Biochemist: The target is a CBM-cenC domain-containing protein from a Deltaproteobacteria bacterium, and the chain shown may be only one domain of it. Domains of this family typically bind carbohydrates. The binder is a 66-residue minibinder.
Target sequence: MMRWRRLATLGLCLAGTVACSRAPRSGPVEPVHTFGRADSPIAASGVAADEGGWRIRRADSGTVPLFEVTPPGGLEQVVLTYRARMKAENLAGKAYLEMWVRVPGRGEFFSRGLAQPLTGTSGWASYEIPFFLNEKGIRADLVKLSVAFEGGGSARVLIDCTSRPYSATRM
Starting binder: MEEIQKEANKLAKKLIDEENLDEVEIYAFKSKEDGEYILISKEELEEKGISLDDLILVGFYGFRRR

Modelled complex:
Amino acid sequence: MMRWRRLATLGLCLAGTVACSRAPRSGPVEPVHTFGRADSPIAASGVAADEGGWRIRRADSGTVPLFEVTPPGGLEQVVLTYRARMKAENLAGKAYLEMWVRVPGRGEFFSRGLAQPLTGTSGWASYEIPFFLNEKGIRADLVKLSVAFEGGGSARVLIDCTSRPYSATRM
Amino acid sequence: MEEIQKEANKLAKKLIDEENLDEVEIYAFKSKEDGEYILISKEELEEKGISLDDLILVGFYGFRRR
Repeated sequence: MMRWRRLATLGLCLAGTVACSRAPRSGPVEPVHTFGRADSPIAASGVAADEGGWRIRRADSGTVPLFEVTPPGGLEQVVLTYRARMKAENLAGKAYLEMWVRVPGRGEFFSRGLAQPLTGTSGWASYEIPFFLNEKGIRADLVKLSVAFEGGGSARVLIDCTSRPYSATRM
Repeated sequence: MEEIQKEANKLAKKLIDEENLDEVEIYAFKSKEDGEYILISKEELEEKGISLDDLILVGFYGFRRR
């Protein structure tokens, strides 16, 4: 059983090279879904409409499911970006964006934005997490958007999710 | 951080297969000492009681078989 795994430091040598700019031209950013008043959050309680977005209230730790999106024809060769404007209200711990991506025949993957925690009481700020769907033969048929809470408190959120073409590159 | 995501997903799938698990969660850290990235499952981190003083949390990933 692997106990520790190390990755080489990726950012130090290549930060100035912009070797990533050799990727194929990407197409426009497209909404995966446009979220508005016609959308009903999945969570049974603790989520209410609030000034063009939603207010989430938690008594303690837990993940709050907000939306599930089934893109027509699925998603492949893209990078997904889940983003929100969020405002914290008396968080006892931390809160994070969390995205699950279902790939039929493989399973479900998630990413949680632990590098960008929402804490305490704050003003409006921007948060986002990417998810790369650029392996050959990988197509997602469901995207799940949520906010994970470590401890109770409240947050106001304005939700967005986009995709951008992102192919396996020649480099 | 595409490469970190890919390596974390690879480790998650490996652990699921080797240990016949339904789900696994992977922390990604960057070492303050040498700047290298470290991937470790949530179970192993808790089991070993590893000090986080010299680590920066940069990601948290997971995979479940379905």
Where on the target does the binder sit?

Structural biologist: Mostly on a strand running from the target's Arg106 to Arg112, rich in aromatics: Phe109, Phe110. Beside it lie target Phe131, Phe132, Asn134 and Tyr166, and the target's N-terminal stretch, around Trp4 to Leu10, forms another edge. The binder offers helix 1 and three strands. Its Glu2 and Gln5 reach the Phe132 region, strand 3 runs along the aromatic strand, and strand 2 meets the N-terminal stretch. The structures are computed, and so are the binding effects: plausible, but predictions, not measurements.

Biochemist: Say we engineer E2D + Q5L + L39I into the binder. Gain, loss, or no real change in predicted binding?

Structural biologist: A loss, and a large one, by prediction; the working design stays as it was. In it, Glu2 on helix 1 hydrogen-bonds to target Asn134 and Tyr166, the Gln5 side chain hydrogen-bonds to the backbone of target Phe132, and Leu39 on strand 2 lies against target Leu7. The candidate has no reliable modelled pose, so its new contacts can't be read. One likely factor is that leucine at 5 cannot make glutamine's hydrogen bond, but the three edits can't be separated.

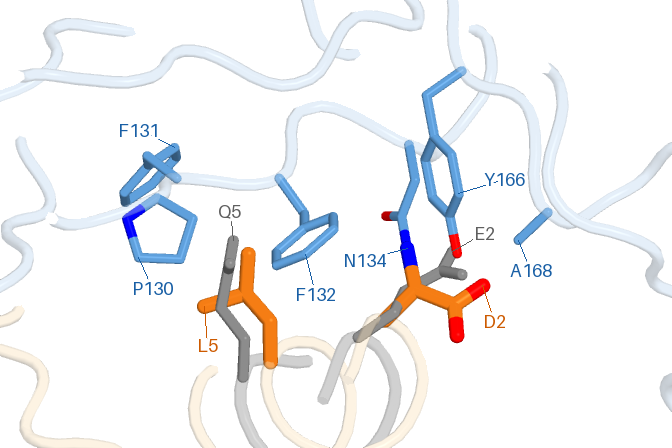
Close-up of E2D and Q5L near target Phe132, Asn134 and Tyr166, with the old side chains gray, the new ones orange and the target's residues blue. Only one of the repeated predictions is pictured each time, with dashes for its possible hydrogen bonds; a bond that most other predictions lack is treated as absent in the text.

Biochemist: With respect to the target, is E2D + I38Y + F63R predicted to bind more tightly than the working design?

Structural biologist: No; predicted binding is far weaker, and the edits are dropped. Ile38 on strand 2 sits against target Trp4 and Arg6, while Phe63 on strand 3 covers target Arg106, Gly107 and Phe109. Again the model settles on no trustworthy pose. F63R would bring a positive charge towards target Arg106, which may contribute, though E2D and I38Y could matter just as much.

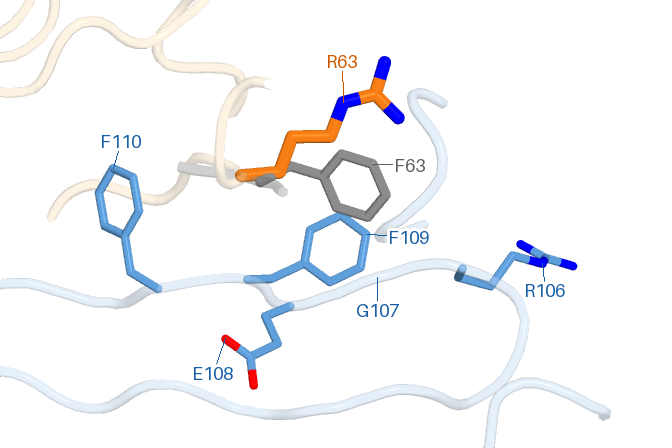
Close-up of F63R beside target Arg106, Gly107 and Phe109.

Biochemist: My supervisor wants this one checked: is the Q5V + Y37L + I50R version predicted to be a better binder than the working design?

Structural biologist: No, it's predicted to be a much poorer binder, so the working design is unchanged. Gln5 holds the backbone of target Phe132. Tyr37, on strand 2, pairs backbone to backbone with target Leu7 and rests its side chain on target Thr9. Ile50, in a loop, touches target Trp4. The candidate's pose is too uncertain to show what replaces these contacts. Valine at 5 has no side-chain group to hydrogen-bond with, a plausible part of the loss, but the blame can't be divided.

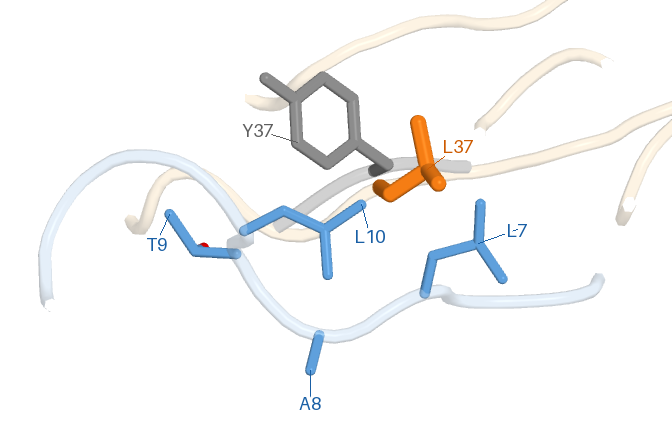
Close-up of Y37L near target Leu7 and Thr9, with the variant laid onto the earlier design's pose.

Biochemist: Does Y61F + F63V + R66Q compromise predicted binding relative to the working design?

Structural biologist: No, it's a predicted improvement, and a plain one; all three edits are carried forward. On strand 3, Phe61 keeps tyrosine's contact with target Ser111. Val63, smaller than phenylalanine, still meets target Phe109 but gives up Arg106 and Gly107. Near the C-terminus, Arg66 only grazed target Gly107 and Glu108, whereas Gln66 rests on Gly107. The pose also shifts, and binder Glu43 gains a salt bridge with target Arg3. The contacts don't reveal which edit helps.

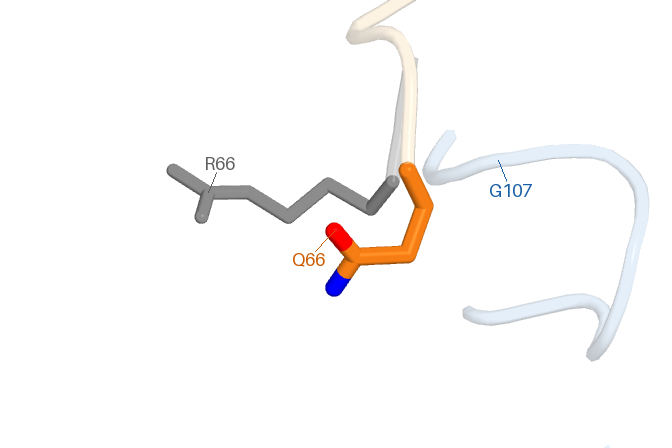
Close-up of R66Q at target Gly107, with the old binder laid onto the new pose.

Biochemist: Is E2F likely to strengthen binding?

Structural biologist: No, it probably weakens it; the prediction is plainly worse, and Glu2 stays. This edit stands alone, so it is informative. Phe2 still packs against target Phe132 and Asn134 and reaches Ala168, but glutamate's hydrogen bonds to Asn134 and Tyr166 are gone. The likely reason is that phenylalanine's side chain cannot hydrogen-bond, and extra greasy contact doesn't make up for that here.

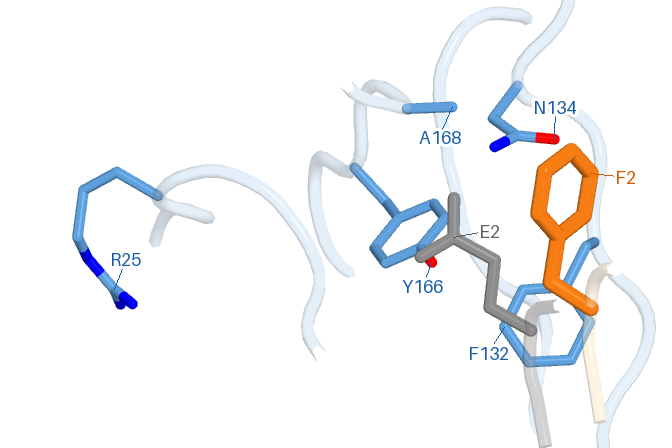
Close-up of E2F near target Phe132, Asn134, Tyr166 and Ala168.

Biochemist: Say we engineer S41V into the binder. Gain, loss, or no real change?

Structural biologist: A plain loss, by prediction, so Ser41 is retained. This strand 2 serine sits against target Arg5. Valine keeps no lasting contact with the target, the pose moves, and the salt bridge between binder Glu43 and target Arg3 disappears. Valine is less polar than serine, which may suit the surroundings of a charged arginine less well, but the shift in pose makes that tentative.

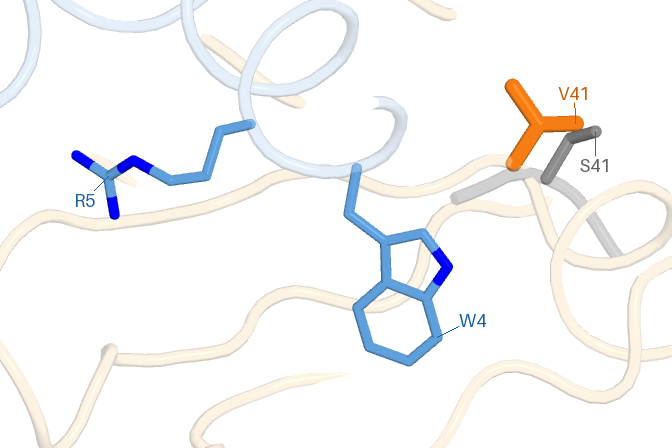
Close-up of S41V near target Trp4 and Arg5.

Biochemist: With respect to the target, does the N9F variant bind more tightly than the working design?

Structural biologist: Yes, it is predicted to bind more tightly, by a plain margin, and Phe9 joins the working design. Asn9, on helix 1, touched only target Phe109. Phe9 spans target Phe109, Phe110 and Phe131, although binder Gln5 loses its own contact with Phe131. The likely reason is simple: a large aromatic side chain suits an aromatic patch better than a small polar one.

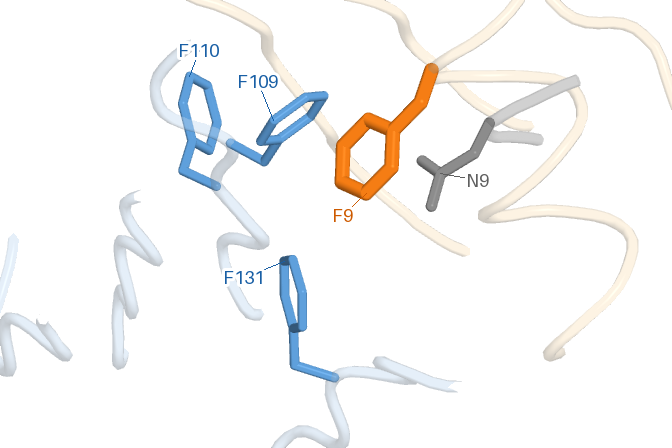
Close-up of N9F against target Phe109, Phe110 and Phe131.

Biochemist: Another for my supervisor: is the F60V version predicted to be a better binder than the working design?

Structural biologist: Yes, it's the better binder by prediction, again plainly, and Val60 is kept. Position 60 is on strand 3. Its backbone hydrogen bond with target Arg112 survives, as does packing on Arg112 and Leu114, but the side chain no longer touches target Phe110. Binder Glu23 now covers Phe110, Glu25 forms a salt bridge with Arg112, and Leu57 reaches target Ala115, while Phe9 lets go of Phe110. Perhaps the smaller valine leaves room for these neighbours.

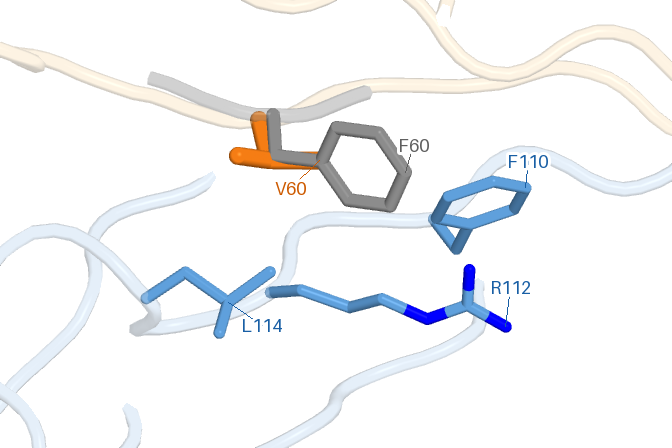
Close-up of F60V beside target Phe110, Arg112 and Leu114.

Biochemist: Does L39F compromise predicted binding relative to the working design?

Structural biologist: No, it about matches it, and Leu39 stays. Leu39 merely grazes target Leu7 at this stage. Phe39 packs there properly and pairs through its backbone with target Arg5. Nearby, binder Glu43 bridges to target Arg3, and Glu44 contacts Arg3 and hydrogen-bonds to Trp4. All that added contact brings no predicted benefit, and the contacts don't explain why.

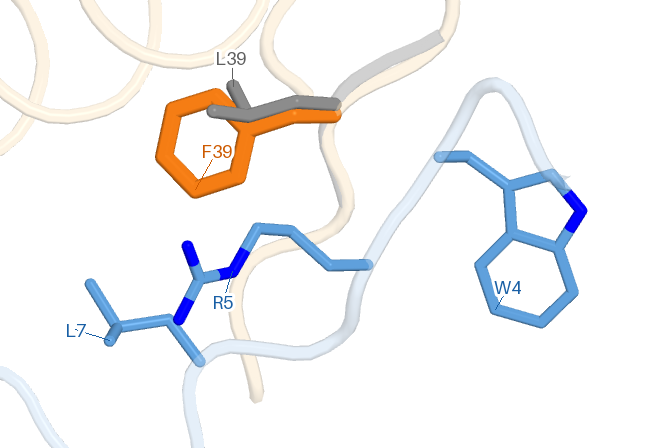
Close-up of L39F near target Trp4, Arg5 and Leu7.

Biochemist: Is L11V + L15F + E25L likely to strengthen binding?

Structural biologist: No, it probably weakens it, and the predicted drop is large; none of the edits is kept. Positions 11 and 15, on helix 1, make no lasting target contact before or after. Glu25, on strand 1, packs on target Phe110 and Arg112 and forms a salt bridge with Arg112; Leu25 keeps only Phe110. The pose shifts, and Glu23 and Leu57 lose their contacts with target Phe110 and Ala115. Uncharged leucine cannot pair with Arg112, a probable factor, but the helix edits may matter too.

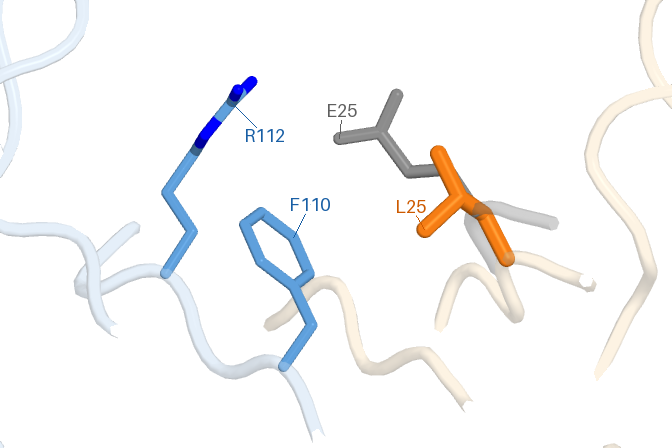
Close-up of E25L beside target Phe110 and Arg112.

Biochemist: Say we engineer E25I alone into the binder. Gain, loss, or no real change?

Structural biologist: A loss, by prediction, plain rather than large, so Glu25 remains. Ile25 still packs on target Phe110 but drops Arg112, salt bridge included. The pose shifts, and new contacts from binder Glu43 and Glu44 to target Arg3 don't compensate. With a single edit the inference is firmer: position 25 seems to need its negative charge opposite Arg112.

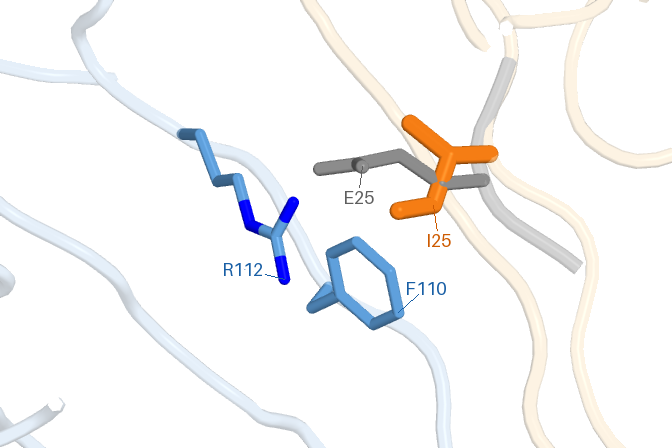
Close-up of E25I beside target Phe110 and Arg112.

Biochemist: With respect to the target, does the E7Y variant bind more tightly than the working design?

Structural biologist: No, predicted binding is essentially unchanged, and Glu7 stays. On helix 1, Glu7 has only a glancing contact with target Leu10, and Tyr7 has no lasting one. With so little at stake at this position, a flat result is unsurprising.

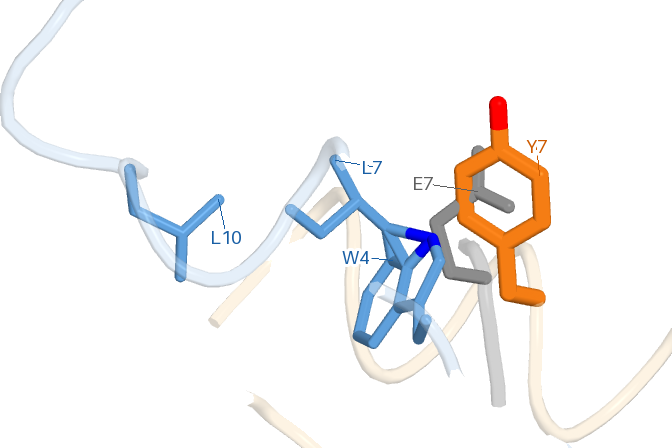
Close-up of E7Y near target Trp4, Leu7 and Leu10.

Biochemist: Also on my supervisor's list: is the E23I version predicted to be a better binder than the working design?

Structural biologist: No, they're about on par, and Glu23 stays. On strand 1, Glu23 packs on target Phe110; Ile23 does too, and adds Trp100. Elsewhere, binder Glu7 gains a salt bridge with target Arg5, but Lys10 brings a like charge close to that same arginine. Unlike Glu25, Glu23 has no salt bridge to lose, which may be why a greasy side chain is tolerated.

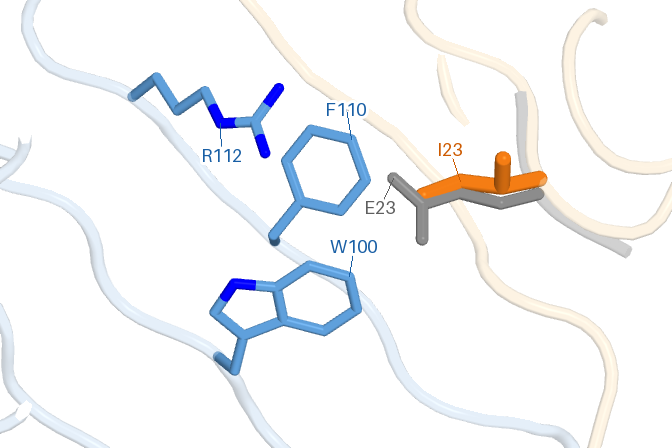
Close-up of E23I near target Trp100 and Phe110.

Biochemist: Does G62N compromise predicted binding relative to the working design?

Structural biologist: Yes, it compromises it badly, by prediction, and Gly62 is retained. This strand 3 glycine pairs through its backbone with target Phe110. Asn62 keeps that hydrogen bond and adds packing on target Trp100 and Phe110. But the pose shifts: Glu23 and Glu25 come off Phe110, and Glu25 loses its salt bridge with Arg112. Probably the added side chain needs space that glycine leaves free.

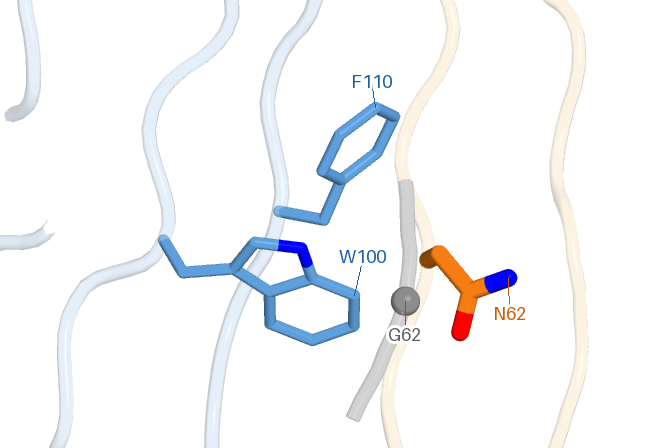
Close-up of G62N against target Trp100 and Phe110.

Biochemist: Is L39Y likely to strengthen binding?

Structural biologist: No, it's probably neutral, so Leu39 stays. Tyr39 brushes target Leu7 and Thr9, where leucine brushes Leu7 alone, and the pose shifts somewhat. As with phenylalanine here, a bigger aromatic earns no predicted gain at this edge.

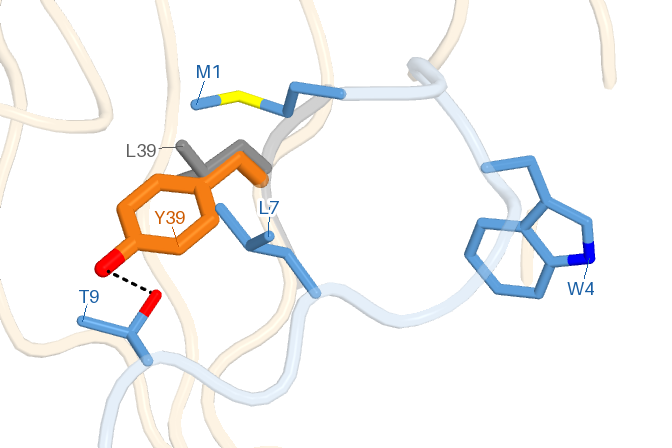
Close-up of L39Y near target Leu7 and Thr9.

Biochemist: Say we engineer L15E into the binder. Gain, loss, or no real change?

Structural biologist: No real change is predicted, and Leu15 stays. Leu15 has no lasting contact with the target, and Glu15 just skims target Arg3. Binder Glu36 gains a salt bridge with target Arg6 and Tyr37 a backbone pairing with Leu7, while Lys14 comes near the like-charged Arg5. These changes may offset one another, though the contacts don't settle it.

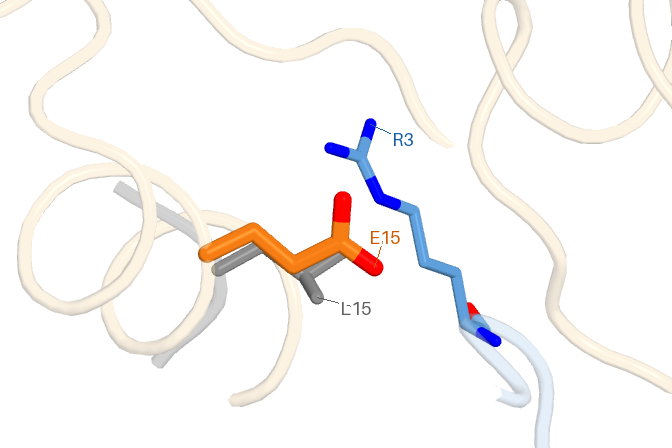
Close-up of L15E near target Arg3.

Biochemist: With respect to the target, does the E3K variant bind more tightly than the working design?

Structural biologist: No, predicted binding is essentially unchanged, and Glu3 stays. Neither glutamate nor lysine at this helix 1 position holds a lasting contact with the target. Even reversing the charge makes little difference, presumably because nothing on the target engages it, although the pose does shift.

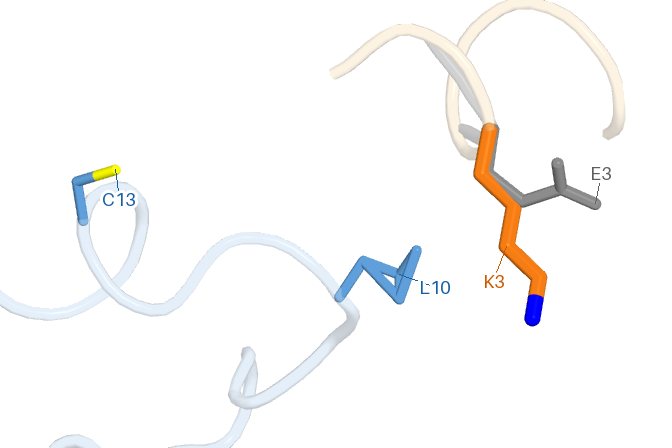
Close-up of E3K near target Leu10 and Cys13.

Biochemist: My supervisor asks about the same position: is the E3A version predicted to be a better binder than the working design?

Structural biologist: No, they're on par, and Glu3 stays. Ala3 lightly touches target Leu12 and Leu14, and binder Glu44 settles against target Arg3. Neither contact shifts the prediction, in keeping with a position that carries little of the interface.

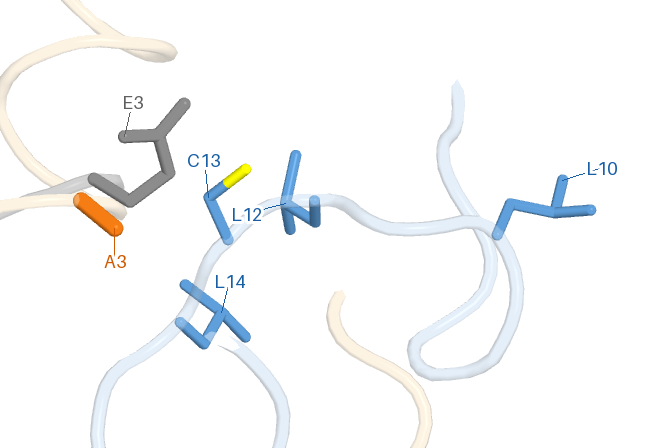
Close-up of E3A near target Leu10, Leu12, Cys13 and Leu14.

Biochemist: Which design is the overall best, then?

Structural biologist: The one carrying N9F + F60V + Y61F + F63V + R66Q. It is predicted to bind far better than the starting binder, and its modelled interface is confident.
Final binder: MEEIQKEAFKLAKKLIDEENLDEVEIYAFKSKEDGEYILISKEELEEKGISLDDLILVGVFGVRRQ

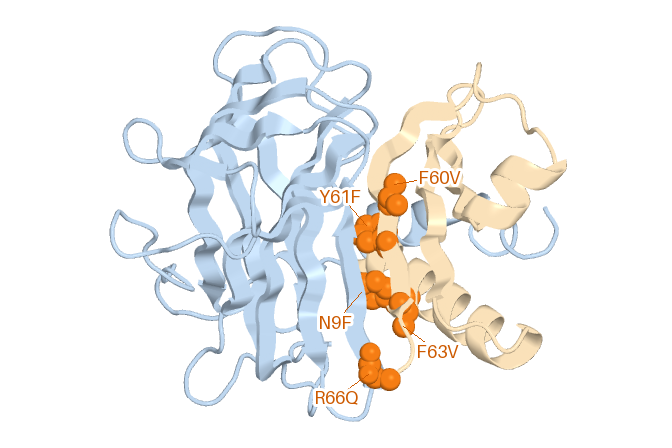
The whole final complex, with the target pale blue, the binder pale orange and the side chains that differ from the start as orange spheres.

Biochemist: What does this target want from a binder?

Structural biologist: The predictions favor matching each part of the site with its own chemistry. At the Asn134 and Tyr166 corner, keep a hydrogen-bonding acid: Glu2 does the job and phenylalanine alone does not, while aspartate appears only in mixed losing sets, so it stays undecided. Keep Gln5 for the backbone of target Phe132, with similar caution, since its replacements were never tried alone.

Against target Phe109 and Phe131, use a large aromatic at position 9. Opposite Arg112, keep Glu25: isoleucine alone is predicted to cost binding, and leucine fares badly in a combination. On strand 3, valine at 60 beats phenylalanine, and Gly62 should stay bare. Phe61, Val63 and Gln66 are favored as a set, with no individual credit. Arg64, which forms a salt bridge with target Glu108, and Leu57, which packs on Leu114 and Ala115, look useful but were never varied.

Positions 3, 7, 23 and 39 tolerate the single edits tried, as does 15 with glutamate, so they offer little leverage. Ser41 is less forgiving: valine there is predicted to hurt. Above all, avoid trading a charge pair or hydrogen bond for greasy surface, and don't judge by added contacts alone: Phe39 and Asn62 both gain some, yet neither improves the prediction.